Researcher: The target is a bacterial DUF2960 domain-containing protein. The site spans several helices, neighbouring loops and a little strand, and the binder is an antibody Fv.

Target sequence: MARQVTYTFKGETKTIAFSYAKHHDLYEAVAEAEGIDLTKFLAMEQQIAMTSRKGAKAEKDYRKVEFARFGFSNIHFVRDEEPEA

Starting design: VH: EVTLKESGPALVKPTQTLTLTCTFSGFSLSTRFEGVGWIRQPPGKALEWLANIRSDDLKYYNPSLKNRLTISKDTSKNQVVLTMTNMDPVDTATYYCARKQHSAFNVWGQGTMVTVSS VL: DIQMTQSPSSLSASVGDRVTITCLASEDIDEALAWYQQKPGKAPKLLIYAADKLQSGVPSRFSGSGSGTDYTLTISSLQPEDFATYYCQQGEWRPWTFGGGTKVEIK

Here is the predicted structure of the unmutated complex.
């Protein structure tokens, strides 16, 4: 079975199909599903990755804050045995 | 079938710049959601991710090496190039290129051994 | 950076044994965890991606499990061709990092 991603966007919980042949990661997949243009976000994320001495933490914090600002929360892969909500 | 192959010098002197080329087939960096990364392994040691380039030309570098690394692609030739400046004997390693999918590197080249020595 | 702590660093086992290797991430990596097999003089080979998904062409005796920070590779019945070094790797947060490896040797 194809991988599935669940997320909450502006208070509504959704599930979408996910494939790495169609997406780089689950964050980019849910942004595409909601029609959010990530061009400026990805440019800034890359700049933070290049300039921060804290590496993964600075990039991770930026991604989490910005996706929350877009309206996302609880972005994760659905497990095969995970109960349906 | 997806294949990748690394090419470049086997011996580099300290302070010189290393240029490695990854030539691949079976996929294209003109196709959305493709990526190629570079990973190295010093003899008898663990693997270390170096850099990644996406089909949309976004480039990512290991922060510990970011001022020394440059990655680029030539989509028409199915090639990715890694340049690493100011080589030192501690950089002696086998260098791999690999296709990135599923948050993983799913197909690897055979690797090329680079020795940094006077 | 996310540290990946692999244990054990080495083990000896007999053909037919059940082998378990663990990988502990210093932070939650949301199942973006891969397992690789590497034989001497060869490139790594992907076995498991996304914590529990078997890569095409990999024997079903290999399986992965785990979530959050704790992940496991299991070989249900060790075969002669399985003597190798195994690495875990997280792909959730850059820089993408590997475990230190587990060398599996024949008893």
């Amino acid at each position: 079975m194809a991988r599935q991603v669940t997320y909450t966007f502006k208070g509504e919980t959704k599930t979408i199909a996910f494939s790495y042949a169609k997406h780089h990661d689950l964050y980019e997949a849910v942004a595409e599903a909601e029609g959010i243009d990530l061009t400026k976000f990805l440019a800034m994320e890359q700049q933070i990755a290049m300039t921060s001495r804290k590496g993964a933490k600075a990039e991770k914090d930026y991604r989490k804050v910005e996706f929350a600002r877009f309206g996302f929360s609880n972005i994760h892969f659905v497990r095969d045995e995970e109960p349906e909500a | 079938e997806v294949t990748l192959k690394e090419s470049g010098p086997a011996l580099v002197k300290p302070t010189q710049t290393l240029t490695l080329t990854c030539t691949f087939s079976g996929f294209s960096l003109s196709t959305r959601f493709e990526g190629v990364g570079w990973i190295r392994q010093p003899p008898g040691k663990a693997l270390e991710w170096l850099a990644n380039i996406r089909s949309d030309d976004l480039k990512y570098y290991n922060p510990s090496l970011k001022n020394r690394l440059t990655i680029s692609k030539d989509t028409s030739k199915n090639q990715v190039v890694l340049t690493m400046t100011n080589m030192d004997p501690v950089d002696t390693a086998t260098y791999y290129c690999a296709r990135k999918q599923h948050s993983a590197f799913n197909v690897w080249g055979q690797g090329t051994m680079v020795t940094v020595s006077s | 950076d996310i540290q990946m702590t692999q244990s054990p660093s080495s083990l000896s086992a007999s053909v037919g044994d059940r082998v378990t290797i663990t990988c502990l991430a210093s932070e939650d990596i949301d199942e973006a965890l891969a397992w690789y097999q590497q034989k001497p003089g060869k490139a790594p080979k992907l076995l498991i991606y996304a914590a529990d998904k078997l890569q095409s062409g990999v024997p079903s005796r290999f399986s992965g499990s785990g979530s959050g920070t704790d992940y496991t590779l299991t070989i249900s019945s060790l075969q002669p061709e399985d003597f190798a070094t195994y690495y875990c790797q997280q792909g959730e947060w850059r820089p993408w990092t590997f475990g230190g490896g587990t060398k599996v040797e024949i008893k």

Modeller: Every structure and binding outcome here is a computed prediction, not a measurement. H: and L: mark the binder's heavy and light chains, and unprefixed residues are the target's. Numbering is sequential along each chain rather than following an antibody scheme. Each candidate is built on, and compared with, the best design so far, the baseline.

Researcher: What does H:Lys100Ser do in CDR-H3?

Modeller: Predicted affinity is lower. The lysine has no stable contact with the target, yet with serine the complex cannot be placed reliably. Contacts don't explain this, though the long side chain may support the loop's shape.

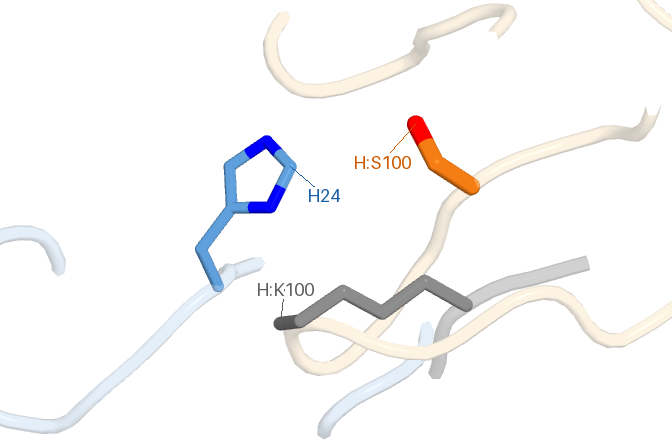
H:Lys100Ser near His24, with the old side chain gray, the new one orange and target residues blue. Here and below, any dashes link polar atoms that lie close in one sampled model; the description keeps to bonds found in a majority of the models.

Researcher: And H:Gln101Ile, next door?

Modeller: It ranks lower too. The glutamine has no persistent partner in the starting design, and isoleucine leaves the binding mode uncertain. A branched, nonpolar side chain may suit this loop poorly.

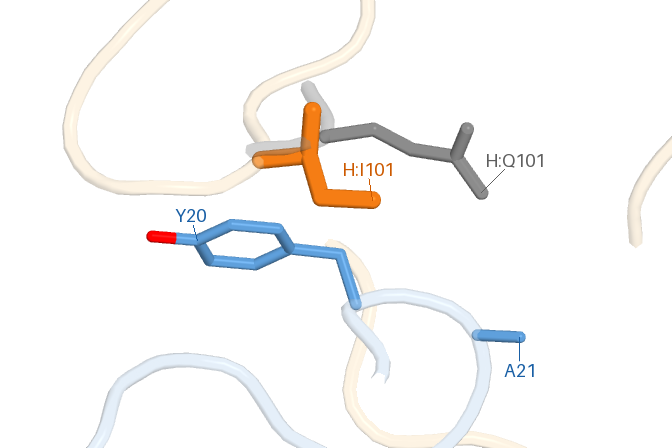
H:Gln101Ile with the target's Tyr20 and Ala21.

Researcher: How does L:Ala32His fare in CDR-L1?

Modeller: Predicted affinity is much higher, and this becomes the baseline. Alanine makes no lasting contact, whereas histidine rests against Leu26 and Phe77. Its ring probably fills space beside these hydrophobic residues that a methyl group cannot reach. Nearby, L:Asp30 gains a hydrogen bond to the Phe77 backbone. Further away, H:Pro63 meets Ala56, and H:Lys66 moves its hydrogen bond from the backbone of Met50 to that of Ala49.

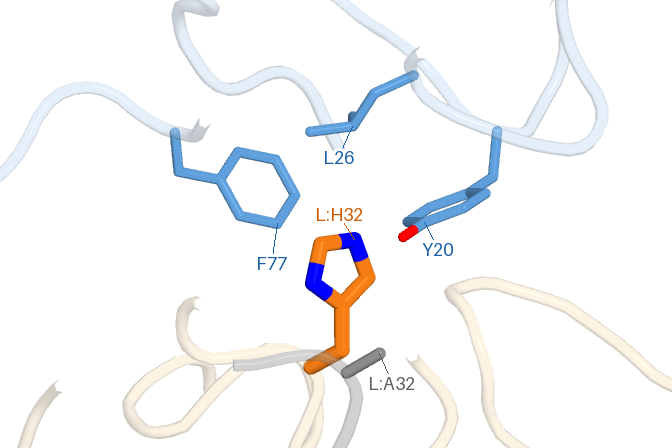
L:Ala32His with the target's Tyr20, Leu26 and Phe77.

Researcher: What about L:Asp28Thr/L:Pro95Asp, in CDR-L1 and CDR-L3?

Modeller: The pair ranks lower. Position 28 gains a backbone hydrogen bond with Lys60, the new aspartate sits more firmly against Ala56 than proline does, and L:Glu92 forms a salt bridge with Arg63. However, L:His32 loses Leu26, and L:Asp30 loses His76 and Phe77. Those losses, or giving up proline's rigidity, may outweigh the gains, but neither substitution is tested alone.

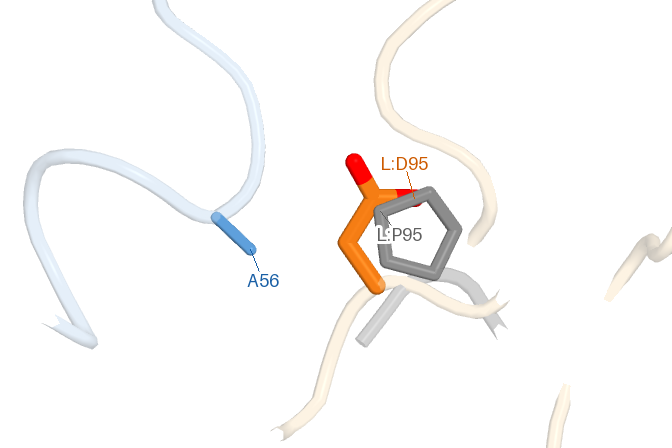
L:Pro95Asp beside the target's Ala56.

Researcher: What happens with L:Trp93Val in CDR-L3?

Modeller: Predicted affinity is far lower. Tryptophan lies against Tyr27, Lys60, Arg63 and Lys64, and with valine no dependable arrangement emerges. A broad aromatic ring suits the long stems and positive ends of lysine and arginine, and valine is probably too small to replace it.

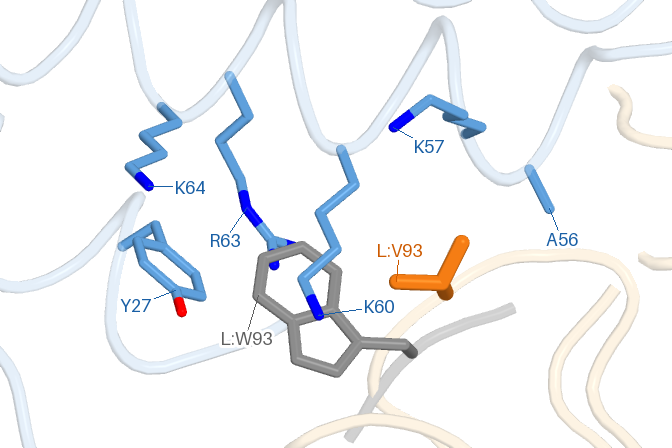
L:Trp93Val with target residues including Tyr27, Lys60, Arg63 and Lys64.

Researcher: And H:Lys59Asn/L:Asp28Glu, in CDR-H2 and CDR-L1?

Modeller: This candidate ranks far lower. In the baseline, H:Lys59 has a backbone hydrogen bond with Gln46, and L:Asp28 has no regular partner. After the substitutions, the Fv's placement is uncertain. A backbone bond could in principle survive a side-chain swap, so the contacts offer little explanation, and neither change can be singled out.

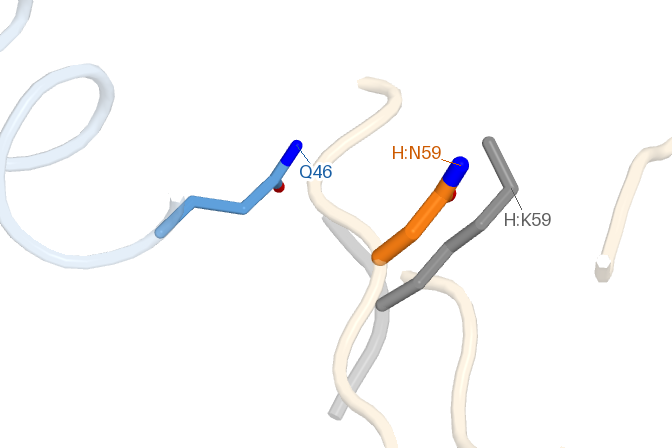
H:Lys59Asn beside the target's Gln46.

Researcher: How about H:Tyr60Ile/L:Arg94Asn, in CDR-H2 and CDR-L3?

Modeller: Predicted affinity is much lower, with no trustworthy bound structure. The tyrosine only grazes Leu42, Glu45 and Glu59, while the arginine forms salt bridges with Glu45 and Glu59. Losing a positive charge between these helical glutamates is a plausible cause, although the tyrosine substitution may contribute.

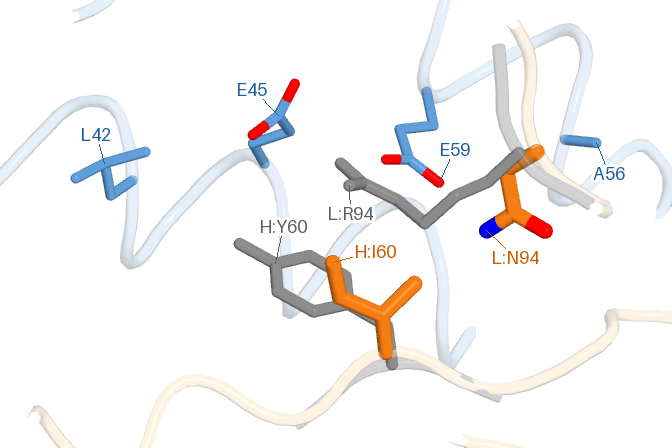
H:Tyr60Ile/L:Arg94Asn overlaid on the baseline's pose, with the target's Leu42, Glu45, Ala56 and Glu59.

Researcher: Back in CDR-H3, what does H:His102Ser do?

Modeller: It ranks higher and joins L:Ala32His in the baseline. Histidine and serine both sit against Tyr20, so the contacts don't reveal why. A small polar side chain may simply fit more easily beside this target loop.

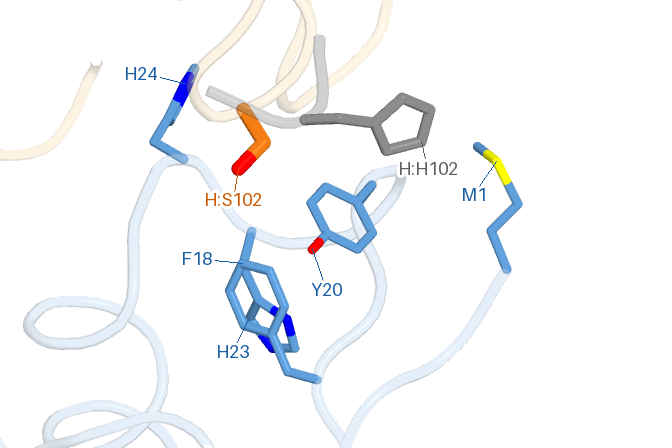
H:His102Ser with the target's Met1, Phe18, Tyr20, His23 and His24.

Researcher: How does L:Trp93Ile compare with that baseline?

Modeller: It ranks far lower. Tryptophan's packing across Tyr27, Lys60, Arg63 and Lys64 gives way to an unresolved binding mode. Isoleucine is larger than valine and strongly hydrophobic, so hydrophobicity alone seems insufficient here.

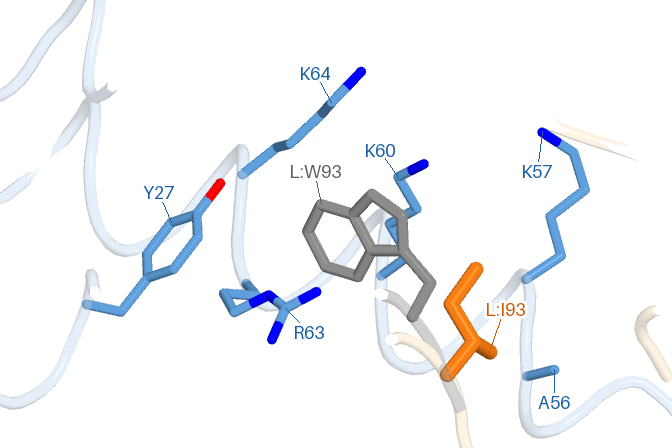
L:Trp93Ile with target residues including Tyr27, Lys60, Arg63 and Lys64.

Researcher: And a polar side chain there, L:Trp93Gln?

Modeller: Predicted affinity is again far lower. Of the surface that tryptophan covers, glutamine only brushes Lys60. Its flexible chain and small amide apparently cannot stand in for the ring.

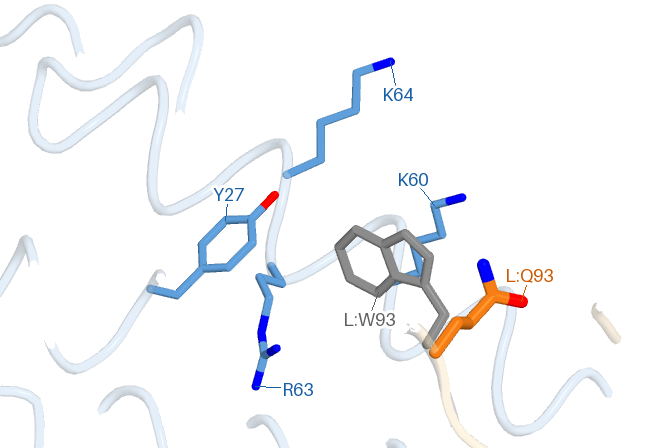
L:Trp93Gln with the target's Tyr27, Lys60, Arg63 and Lys64.

Researcher: What about a charged one, L:Trp93Asp?

Modeller: That also ranks far lower. Aspartate touches Lys60 and forms salt bridges with Lys60 and Arg63, but the packing with Tyr27 and Lys64 disappears, and H:Arg54 loses its hydrogen bond to His24. Complementary charge seems a poor exchange for a broad aromatic surface, perhaps because charged groups must shed water to pair.

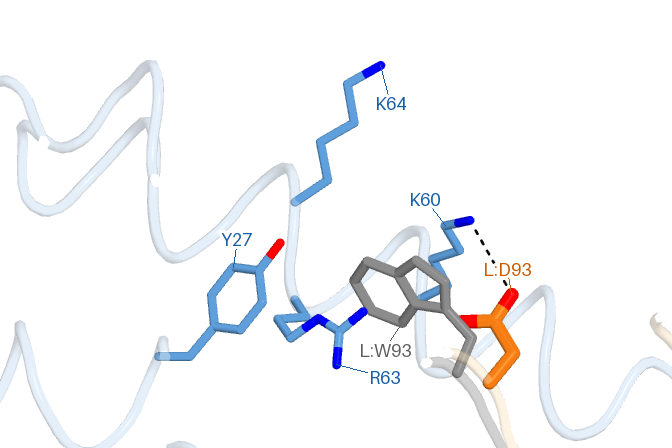
L:Trp93Asp with the target's Tyr27, Lys60, Arg63 and Lys64.

Researcher: What does L:Glu27Gln do in CDR-L1?

Modeller: It gives much lower predicted affinity. Glutamate forms a salt bridge with Lys60, and the glutamine candidate has no convincing docked position. Because glutamine keeps nearly the same shape, the negative charge is probably what matters.

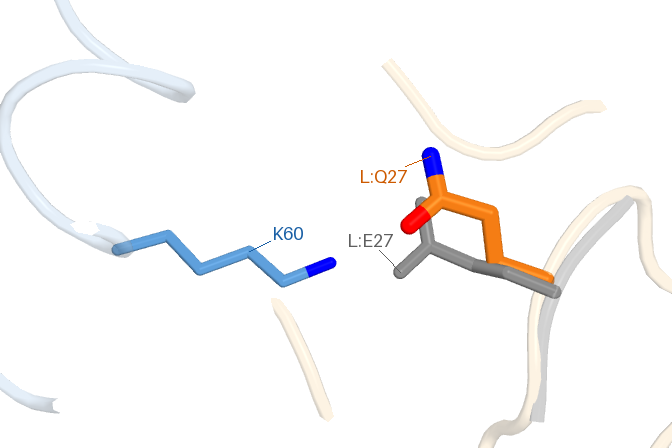
L:Glu27Gln overlaid on the baseline's pose, with the target's Lys60.

Researcher: And L:Lys53Gln in CDR-L2?

Modeller: Predicted affinity is essentially unchanged, so the baseline keeps lysine. It only skims Arg3, and glutamine makes similarly faint contact with Met1 and Arg3. Removing a positive charge near an arginine could ease repulsion, but this contact seems too slight to matter.

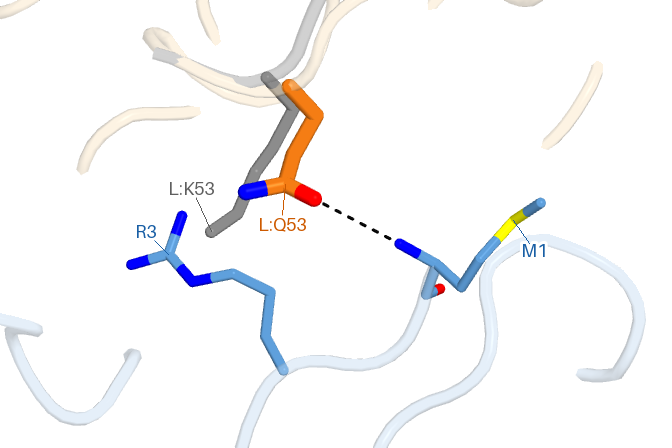
L:Lys53Gln with the target's Met1 and Arg3.

Researcher: How does H:Lys59Tyr/H:Ala104Leu fare, in CDR-H2 and CDR-H3?

Modeller: Predicted affinity is higher, and both substitutions enter the baseline. Tyrosine keeps the backbone hydrogen bond with Gln46 and adds packing against Gln46 and Met50. Leucine reaches Met1 and Tyr20, where alanine has no consistent contact. Both plausibly bury more nonpolar surface, but their shares cannot be separated.

The surroundings adjust as well. H:Ser102 gains packing with His24, L:Glu31 does so with Arg3, and H:Lys66 stops leaning on Met50. L:Trp93 gives up Tyr27 and Lys64 while gaining a hydrogen bond to the Ala56 backbone.

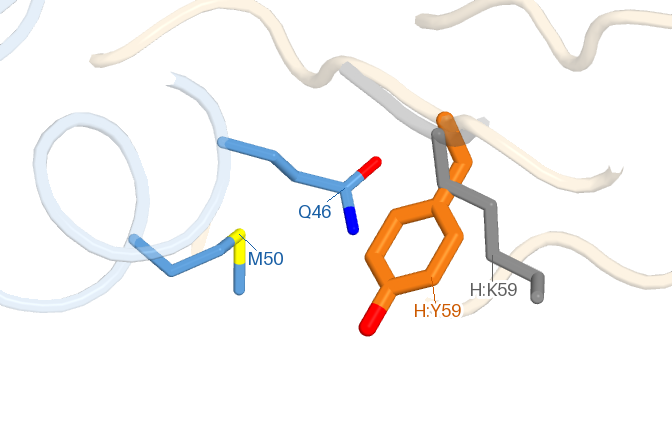
H:Lys59Tyr with the target's Gln46 and Met50.

Researcher: What happens with H:Arg54Glu in CDR-H2?

Modeller: It ranks far lower. Arginine lies against His24, hydrogen bonds to it and forms a salt bridge with Glu28. Glutamate retains only a glancing contact with His24. The shorter side chain loses those interactions, and its reversed charge is probably unwelcome near Glu28. New packing by the light chain at Arg3, Ala56 and Arg79 does not compensate.

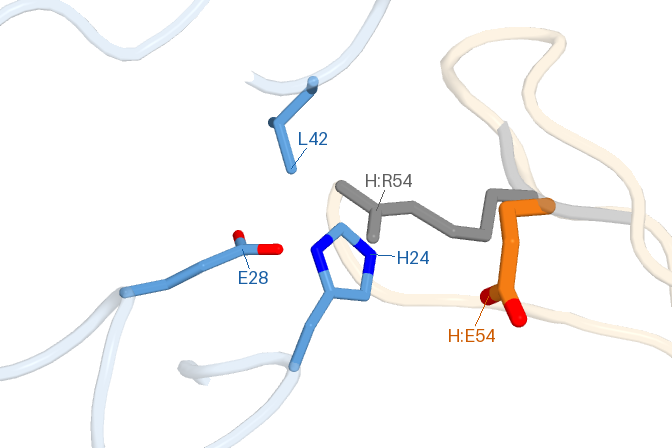
H:Arg54Glu with the target's His24, Glu28 and Leu42.

Researcher: And H:Leu104Ile in CDR-H3?

Modeller: It ranks about level with the baseline, so leucine stays. Isoleucine keeps Tyr20 but loses Met1, and H:Ser102 loses its packing with His24. Either hydrophobic side chain appears acceptable, which suggests the Met1 contact is dispensable.

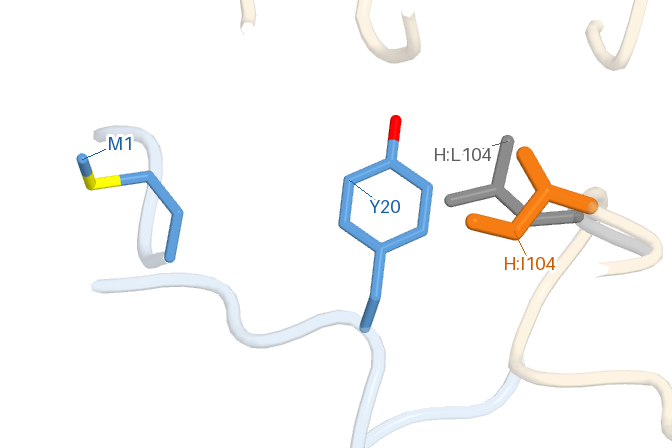
H:Leu104Ile with the target's Met1 and Tyr20.

Researcher: What does H:Phe33Gly do in CDR-H1?

Modeller: Predicted affinity hardly moves, and phenylalanine is retained. Its ring covers Lys22, His23 and His24, whereas glycine just grazes Ala21, Lys22 and His24. Meanwhile H:Ser102 trades packing with His24 for Phe18, and H:Leu104 and L:Tyr49 lose Met1. The ring may contribute little, or the rearrangement may offset its removal. A residue can look well packed without being essential.

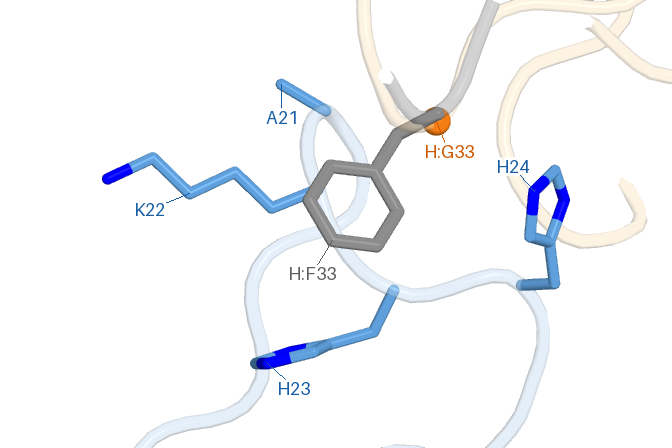
H:Phe33Gly with the target's Ala21, Lys22, His23 and His24.

Researcher: How about H:Ser102Asp/L:Tyr49Val, in CDR-H3 and the light-chain framework?

Modeller: The pair ranks much lower. Aspartate still meets Tyr20 and His24 but lacks serine's hydrogen bond to the His24 backbone. Valine keeps Tyr20 and loses Met1. Elsewhere, H:Arg54 loses its hydrogen bond to His24, H:Tyr59 loses Met50 and H:Leu104 loses Met1, although CDR-L2 gains packing against Arg3. A charge in close quarters may disturb the bonding around His24, but losing the framework ring could also be responsible.

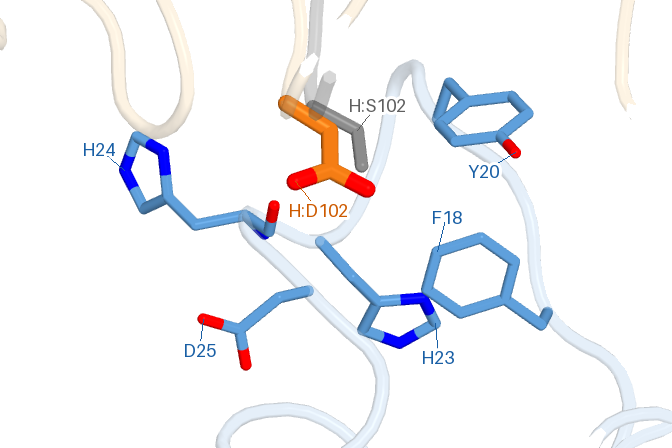
H:Ser102Asp with the target's Phe18, Tyr20, His23, His24 and Asp25.

Researcher: Which design ranks highest overall?

Modeller: The one carrying H:Lys59Tyr/H:His102Ser/H:Ala104Leu/L:Ala32His. Its predicted affinity is far higher than the starting design's, and its interface is modelled with confidence.

Final design: VH: EVTLKESGPALVKPTQTLTLTCTFSGFSLSTRFEGVGWIRQPPGKALEWLANIRSDDLYYYNPSLKNRLTISKDTSKNQVVLTMTNMDPVDTATYYCARKQSSLFNVWGQGTMVTVSS VL: DIQMTQSPSSLSASVGDRVTITCLASEDIDEHLAWYQQKPGKAPKLLIYAADKLQSGVPSRFSGSGSGTDYTLTISSLQPEDFATYYCQQGEWRPWTFGGGTKVEIK

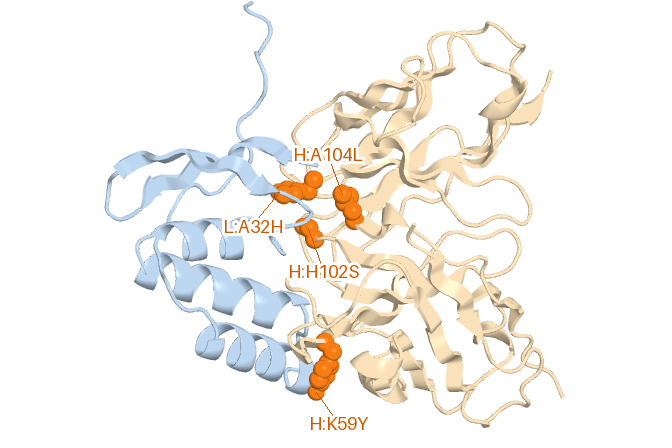
The whole final complex, with the target pale blue, the binder pale orange and side chains that differ from the start as orange spheres.

Researcher: So what does this target want from a binder?

Modeller: The predictions favor tryptophan at L:93, against the helix bearing Lys60 and Arg63, and a ring such as histidine at L:32 to reach Leu26 and Phe77. They also favor matched charges: L:Glu27 opposite Lys60, and H:Arg54 opposite Glu28, where it also engages His24. L:Arg94, between Glu45 and Glu59, probably belongs with these, though its evidence comes from a paired substitution.

Around Tyr20, they favor a small, neutral serine at H:102. Tyrosine at H:59, against Gln46 and Met50, is favored together with leucine at H:104, where isoleucine does about as well. H:33 and L:53 tolerate the substitutions tried.

They argue against aliphatic, amide or acidic replacements for L:Trp93, neutralizing L:Glu27, reversing the charge of H:Arg54, and combining aspartate at H:102 with valine at L:49. They also favor keeping H:Lys100 and H:Gln101, since a loop residue with no obvious target contact is not necessarily free to change.